Side-chain changes in a minibinder against a DUF2202 protein

The target is a DUF2202 domain-containing protein from Nitrosococcus oceani.

Target sequence: MSETVSNILIEAINDEYKARATYRHVIRKFGEIRPFINIVEAESRHIEALLPLFHKYGVAVPGDNWASRIEAPLSVLEACQIGVEAEIENANMYDRLLESTADYPDVRRVLVQLQRASIDNHLPAFRRCVERGGSPGQGWQHGHRHDA

Starting binder sequence: MTSNEKLTELYRLIDEFRRRPGFDIFEKMEFLDKLDRVIIDSDFSDETVRKIKKAFKEEVKKL

Co-folded model of the target and the binder:
């Protein structure tokens, strides 16, 4: 068994676990808000897509213990800023991991799709959230008061 | 993507889904990620997004 494929799968699933745990904390603290409700579902589906590869290559699936290791962001805006950074780091991680997948087209196929979701779906959504400010409470005070 | 481009892609995804006899786990992920691209960063109302996701999730579960 190649330690290369084991390390690739473990690093990938842990990054997906971390993202899911982060976005779950946001939903718990701030409610069921876009884009977090959609992206947390995507992270779960991506984790599920990795599991058959763990089985095929005989790699033990690590547990997800991220919930206690991370703190909820202070605001929705901060949560979206963290999301932007996390999705960029995720895409960069996949750039690196993909370099080692030449002998593993089944692994490569999954990782390419996970990276595509981060670049094409998640990152733009978090960037749009940042552009909106994300701050609760500004909308009802329109016309006379601006918190900027 | 403009709202018209998102609607066009949504109709294409509906047509693709209806013509497929089934999806393996990778194909389900790939399809749902394409749907996310249309709806996750969209001008659609929250109600419309919820209805779209529910309709596709129920059909994907049948596979």
């Amino acid at each position: 068994m190649s330690e290369t494929v084991s390390n690739i799968l473990i690093e990938a699933i842990n990054d997906e676990y971390k993202a899911r745990a982060t976005y779950r904390h946001v939903i718990r603290k701030f409610g069921e808000i876009r884009p977090f409700i959609n992206i947390v579902e995507a992270e779960s589906r991506h984790i599920e897509a990795l599991l058959p590869l763990f089985h095929k290559y005989g790699v033990a699936v690590p547990g997800d213990n991220w919930a206690s290791r991370i703190e909820a962001p202070l605001s929705v805006l901060e949560a979206c800023q963290i999301g932007v950074e996390a999705e960029i780091e995720n895409a960069n991680m996949y750039d690196r991991l993909l370099e080692s997948t030449a002998d593993y087209p089944d692994v490569r196929r999954v990782l390419v799709q996970l990276q595509r979701a981060s670049i094409d779906n998640h990152l733009p959504a978090f960037r749009r959230c940042v552009e909106r400010g994300g701050s609760p409470g500004q909308g009802w005070q329109h016309g006379h008061r601006h918190d900027a | 993507m403009t709202s018209n481009e998102k609607l066009t892609e949504l109709y294409r995804l509906i047509d693709e889904f209806r013509r497929r006899p089934g999806f393996d786990i990778f194909e389900k992920m790939e399809f749902l990620d394409k749907l996310d691209r249309v709806i996750i960063d969209s001008d659609f109302s929250d109600e419309t997004v919820r209805k779209i996701k529910k309709a596709f999730k129920e059909e994907v579960k049948k596979l």

All structures and binding effects described here are computed by a model, not measured.

The first mutant, p.Asp43Glu, lengthens a binder loop residue that has no stable contact with the target. Predicted binding is essentially unchanged, so the starting design remains the parent sequence. Glu43 hydrogen-bonds through its backbone to target Arg145, apparently to little effect.

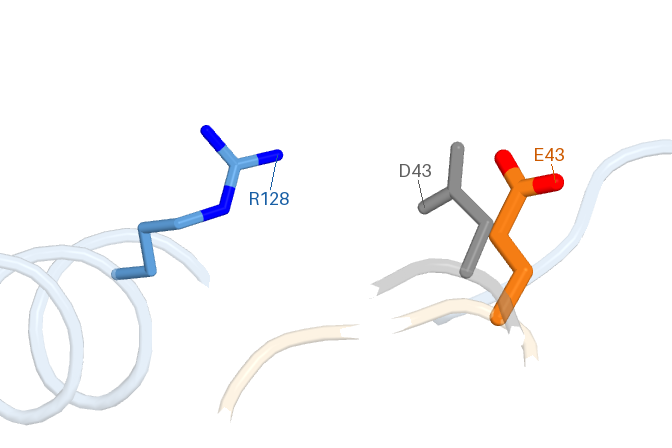
Binder p.Asp43Glu near target Arg128, with the old side chain gray, the new one orange and the target blue. Here and below, any dashes link polar atoms that lie close in one sampled model; the discussion ignores those that don't recur across predictions.

Next come p.Arg37Lys in helix 2 and p.Asp46Asn and p.Arg50Leu in helix 3. Binder Arg37 rests against target Asn121, Asp46 forms a salt bridge with target Arg34, and Arg50 has no lasting partner. The combination is predicted to boost binding and becomes the parent sequence. Lys37 keeps the Asn121 contact and hydrogen-bonds to the backbone of target Asp120. Asn46 meets target Ile33 and bonds to the Arg34 backbone, while Leu50 lies against target Glu32 and Ile37. The new nonpolar packing plausibly helps, but no single change can be credited.

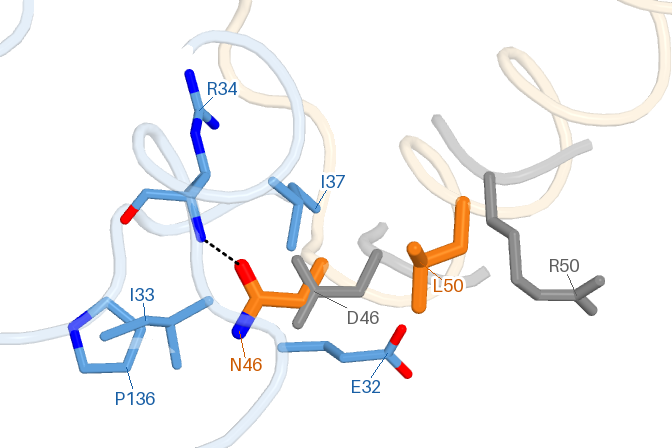
Binder p.Asp46Asn and p.Arg50Leu by target Glu32, Ile33, Arg34 and Ile37, with the old binder overlaid on the new pose.

Another mutant combines p.Asp33Gln, p.Asn46Val and p.Lys57Asn. Binder Asp33, in helix 2, forms a salt bridge with target Arg45 and hydrogen bonds with target His46 and Gln113. Asn46 contacts target Ile33 and Arg34, and Lys57 in helix 3 has no steady partner. The set is computed to be unfavorable. Gln33 reaches target Ala117 and the Gln113 backbone but loses Arg45 and His46, Val46 leans on Arg34, and Asn57 stays unengaged. Losing the charge at position 33 is a likely contributor.

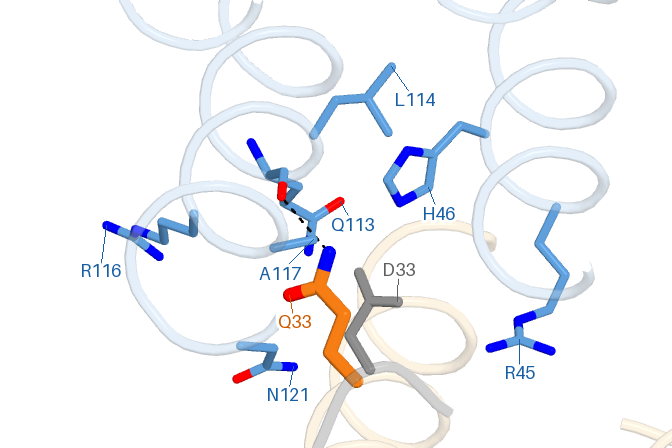
Binder p.Asp33Gln among target Arg45, His46, Gln113 and Ala117.

The change p.Asp36Glu extends a helix 2 residue that pairs with target Arg45 and hydrogen-bonds to target Asn38. It is predicted to diminish binding. Glu36 retains the salt bridge but not the hydrogen bond, suggesting that the shorter aspartate places its carboxylate better for serving both partners.

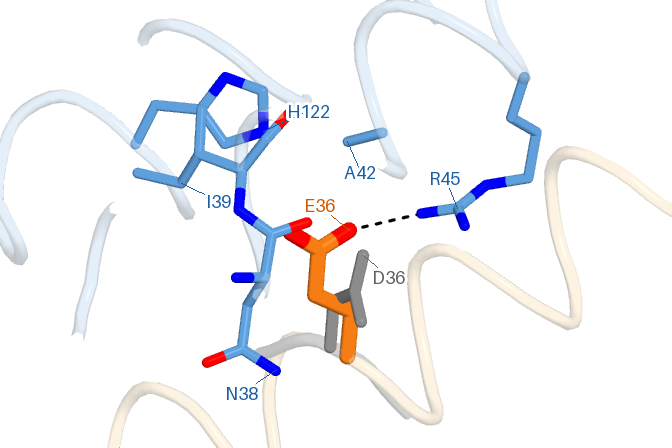
Binder p.Asp36Glu with target Asn38 and Arg45.

In p.Asp24Val, the binder loop residue being replaced forms a salt bridge with target Arg109. The result is computed to be strongly unfavorable. Val24 finds no stable partner, and binder Asp36, Lys37 and Ile40 lose hydrogen bonds, although Asn46 gains others. The charge pair may help position the whole of helix 2 in this parent sequence.

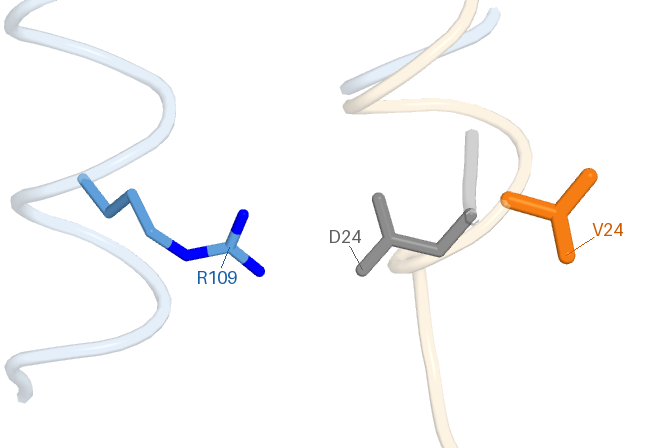
Binder p.Asp24Val with target Arg109.

Binder Leu32 in helix 2 lies against target Arg45, and p.Leu32Tyr puts an aromatic ring there. This is predicted to diminish binding sharply. Tyr32 still touches Arg45, but the salt bridges from binder Asp33 to Arg45 and from Asp24 to target Arg109 disappear. The bulkier ring probably disturbs how the helix sits against Arg45.

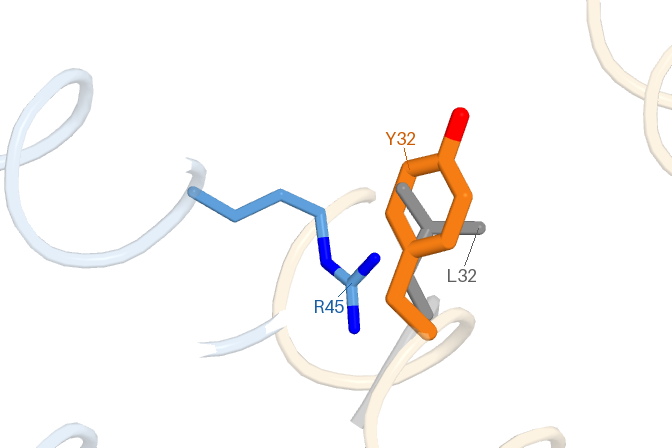
Binder p.Leu32Tyr with target Arg45.

The changes p.Met29Arg, p.Glu30Gln and p.Leu32Met all fall in helix 2. Met29 nestles among target Arg45, His46, Ala49, Gln113 and Leu114, while binder Glu30 touches Gln113 and Leu32 touches Arg45. Together they are computed to be highly unfavorable. The mutant cannot be placed reliably on the target, so its contacts are unknown. One possible cause is the positive charge of Arg29 in a partly nonpolar site beside Arg45.

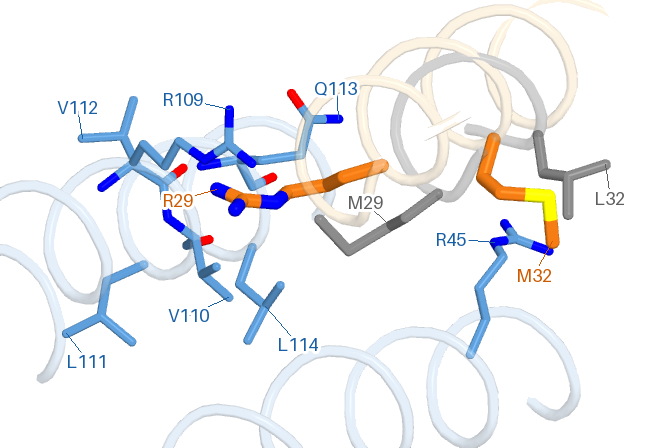
Binder p.Met29Arg and p.Leu32Met, overlaid on the parent pose, near target Arg45, Gln113 and Leu114.

The next mutant pairs p.Ile40Val in helix 2 with p.Phe44Ile in the following loop. Ile40 contacts target Asn38 and Ala125, and its backbone bonds to target Arg34 and Arg128. The Phe44 backbone also bonds to Arg34. The pair is predicted to diminish binding greatly. No dependable bound arrangement emerges, perhaps because the smaller side chains leave this end of the helix poorly supported.

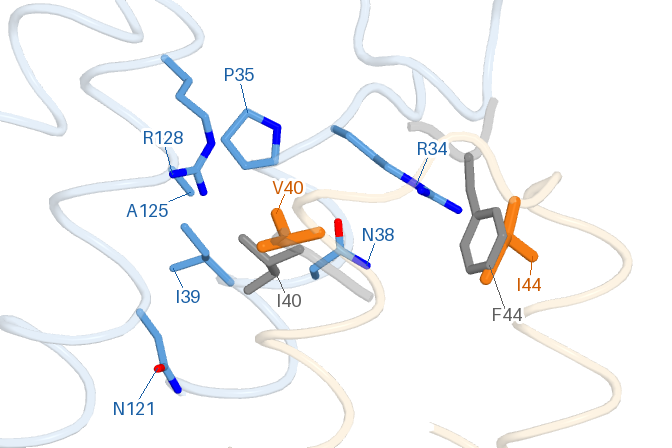
Binder p.Ile40Val and p.Phe44Ile with target Arg34, Asn38, Ala125 and Arg128.

With p.Glu30Ser and p.Lys37Phe, the binder exchanges a glutamate resting on target Gln113 and a lysine contacting target Asp120 and Asn121. The computed effect is unfavorable. Ser30 only grazes Gln113, and Phe37 keeps Asn121 but cannot donate a side-chain hydrogen bond to the Asp120 backbone. Either loss could matter.

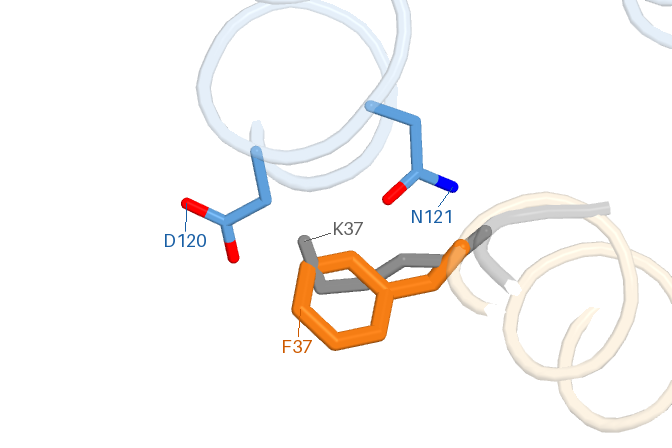
Binder p.Lys37Phe with target Asp120 and Asn121.

Serine replaces aspartate in both p.Asp33Ser and p.Asp43Ser. Asp33 engages target Arg45, His46 and Gln113, while binder Asp43 now shares a backbone hydrogen bond with target Gly139. This mutant is predicted to diminish binding substantially. Ser33 bonds only to target Asn121, and Ser43 merely brushes the target. Serine is probably too short, as well as uncharged, to sustain the network at position 33, though the loop change may contribute.

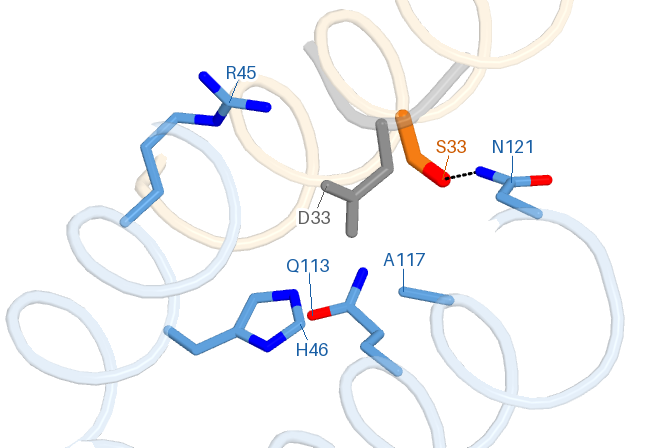
Binder p.Asp33Ser among target Arg45, His46, Gln113 and Asn121.

In helix 3, p.Leu50Phe enlarges the side chain lying against target Glu32 and Ile37. It is computed to be unfavorable. Phe50 holds no persistent contact, and binder Asn46 loses target Ile33. The site seems to suit a compact aliphatic group better than a ring or the original arginine.

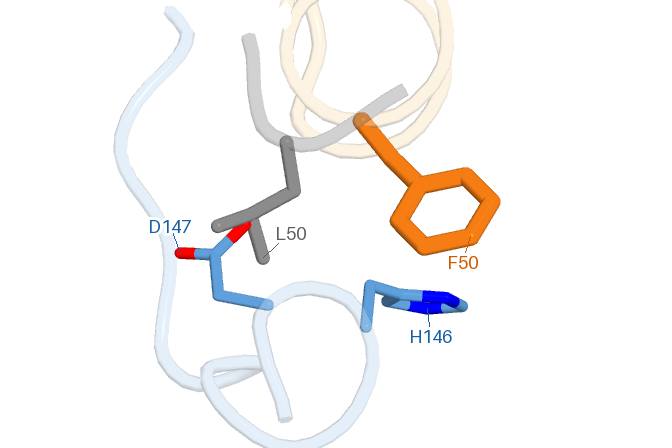
Binder p.Leu50Phe with target His146 and Asp147, the old binder overlaid on the new pose.

The changes p.Asp33Arg and p.Ser42Asn reverse the charge facing target Arg45 and His46 and alter a loop residue whose backbone bonds to target Arg34. They are predicted to diminish binding severely. The model finds no trustworthy placement, but repulsion between binder Arg33 and target Arg45 is a reasonable suspect.

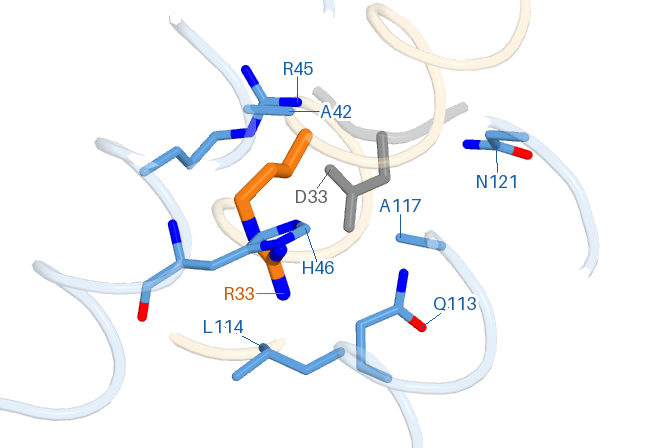
Binder p.Asp33Arg, overlaid on the parent pose, near target Arg45, His46 and Gln113.

The change p.Ile40Leu moves the branch point of the side chain touching target Asn38 and Ala125. It is computed to be favorable and joins the parent sequence. Leu40 keeps those contacts and also reaches target Pro35, Ile39 and Asn121. Branching farther from the backbone probably fills this hollow better than isoleucine or valine can.

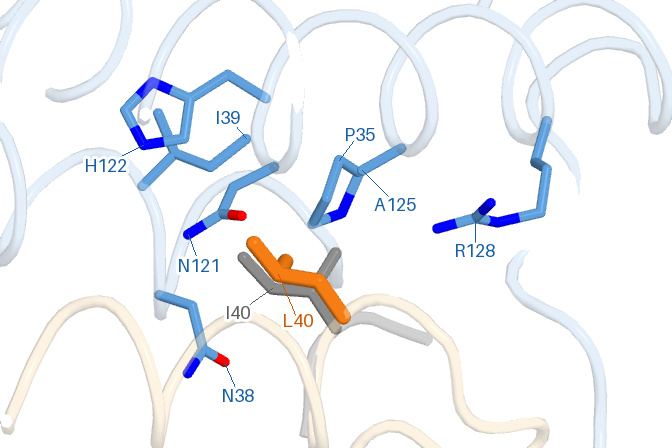
Binder p.Ile40Leu among target Pro35, Asn38, Ile39, Asn121 and Ala125.

Binder Phe26 in helix 2 covers target Arg109, Val110 and Gln113, and p.Phe26Leu makes it smaller. The change is computed to be about neutral and is not kept. Leu26 loses Gln113 but holds Arg109 and Val110, so the ring appears dispensable.

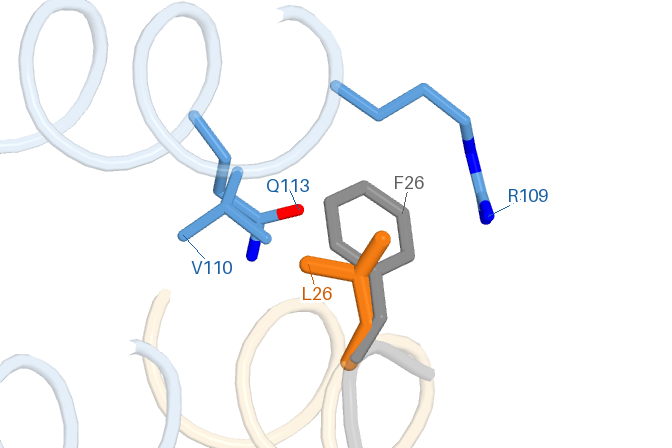
Binder p.Phe26Leu with target Arg109, Val110 and Gln113.

A turn along the helix, p.Met29Val shortens the residue contacting target His46, Ala49, Gln113 and Leu114. Predicted binding hardly moves, and the parent sequence keeps methionine. Val29 makes only glancing contacts, which leaves this tolerance unexplained.

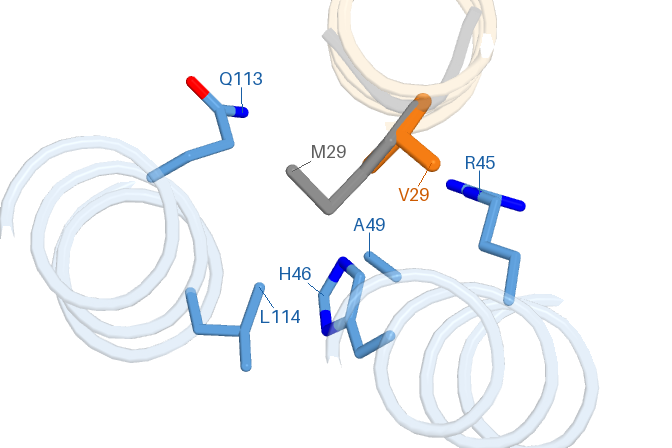
Binder p.Met29Val with target His46, Ala49, Gln113 and Leu114.

In helix 1, p.Ser3Asn and p.Arg19Lys replace residues with no regular target contact. The pair is predicted to boost binding, and both enter the parent sequence. Asn3 rests against target Trp140, while Lys19 remains unengaged. Trp140 also meets binder Phe44 and forms backbone hydrogen bonds with binder Asp43 and Ser45. Securing this target loop may explain the gain, although neither change is tested alone.

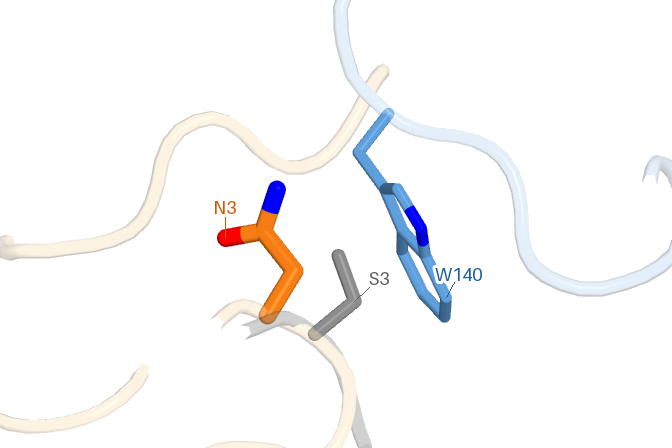
Binder p.Ser3Asn with target Trp140.

Another mutant carries p.Asp33Leu, p.Asp36Gln and p.Thr48Ser. Both aspartates pair with target Arg45, and binder Thr48 in helix 3 touches target Trp140 and bonds to its backbone. The combination is computed to be very unfavorable. Its position on the target is uncertain, plausibly because Arg45 loses its acidic partners.

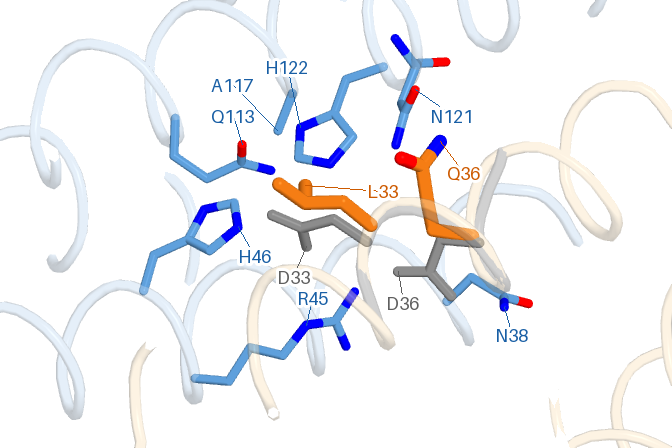
Binder p.Asp33Leu and p.Asp36Gln, overlaid on the parent pose, near target Asn38, Arg45 and His46.

The change p.Ile39Thr puts a hydroxyl at a helix 2 position that only skims target Asn38. It is predicted to diminish binding steeply. Thr39 gains a hydrogen bond to Asn38, but binder Asn3, Ile25 and Met29 lose contact with target Trp140, Glu48 and His46, respectively. The isoleucine may support the binder's own core, a role that a new hydrogen bond would not replace.

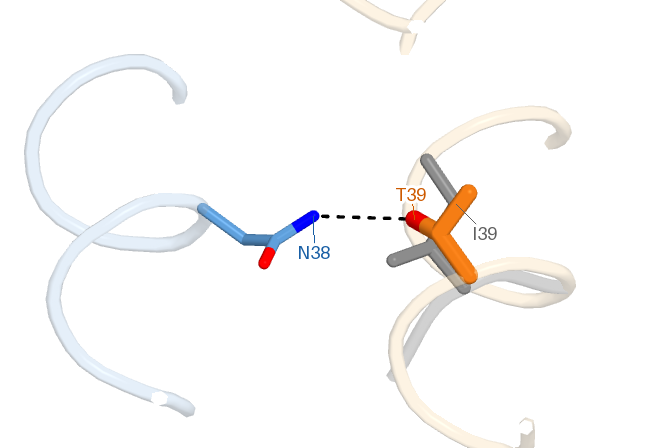
Binder p.Ile39Thr with target Asn38.

The best design carries p.Ser3Asn, p.Arg19Lys, p.Arg37Lys, p.Ile40Leu, p.Asp46Asn and p.Arg50Leu. It is predicted to bind far better than the starting design, and its interface is modelled with confidence.

Final binder sequence: MTNNEKLTELYRLIDEFRKRPGFDIFEKMEFLDKLDKVILDSDFSNETVLKIKKAFKEEVKKL

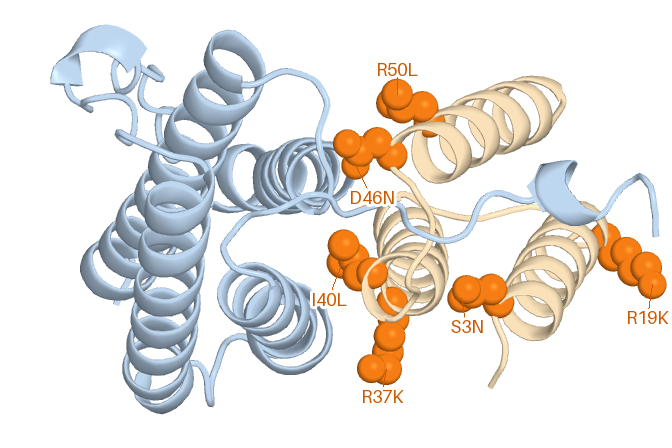
The final complex, with the target pale blue, the binder pale orange and side chains that differ from the start as orange spheres.

The predictions favor a binder whose helix 2 presents short acidic side chains: Asp33 toward target Arg45, His46 and Gln113, and Asp36 toward target Arg45 and Asn38. Around these they favor leucine at binder position 32 against target Arg45, at 40 against target Pro35 and Ile39, and at 50 against target Ile37. Binder Lys37, Asn46 and Asn3, each introduced alongside other changes, reach target Asp120, Arg34 and Trp140, respectively. Binder Ile39 is worth keeping, as is Asp24, although its salt bridge is not a steady feature of the final complex. Positions 26 and 29 each tolerate a smaller nonpolar residue. The predictions argue against neutralizing or reversing the charge at binder position 33, lengthening 36, placing aromatic rings at 32 or 50, and making 39 polar.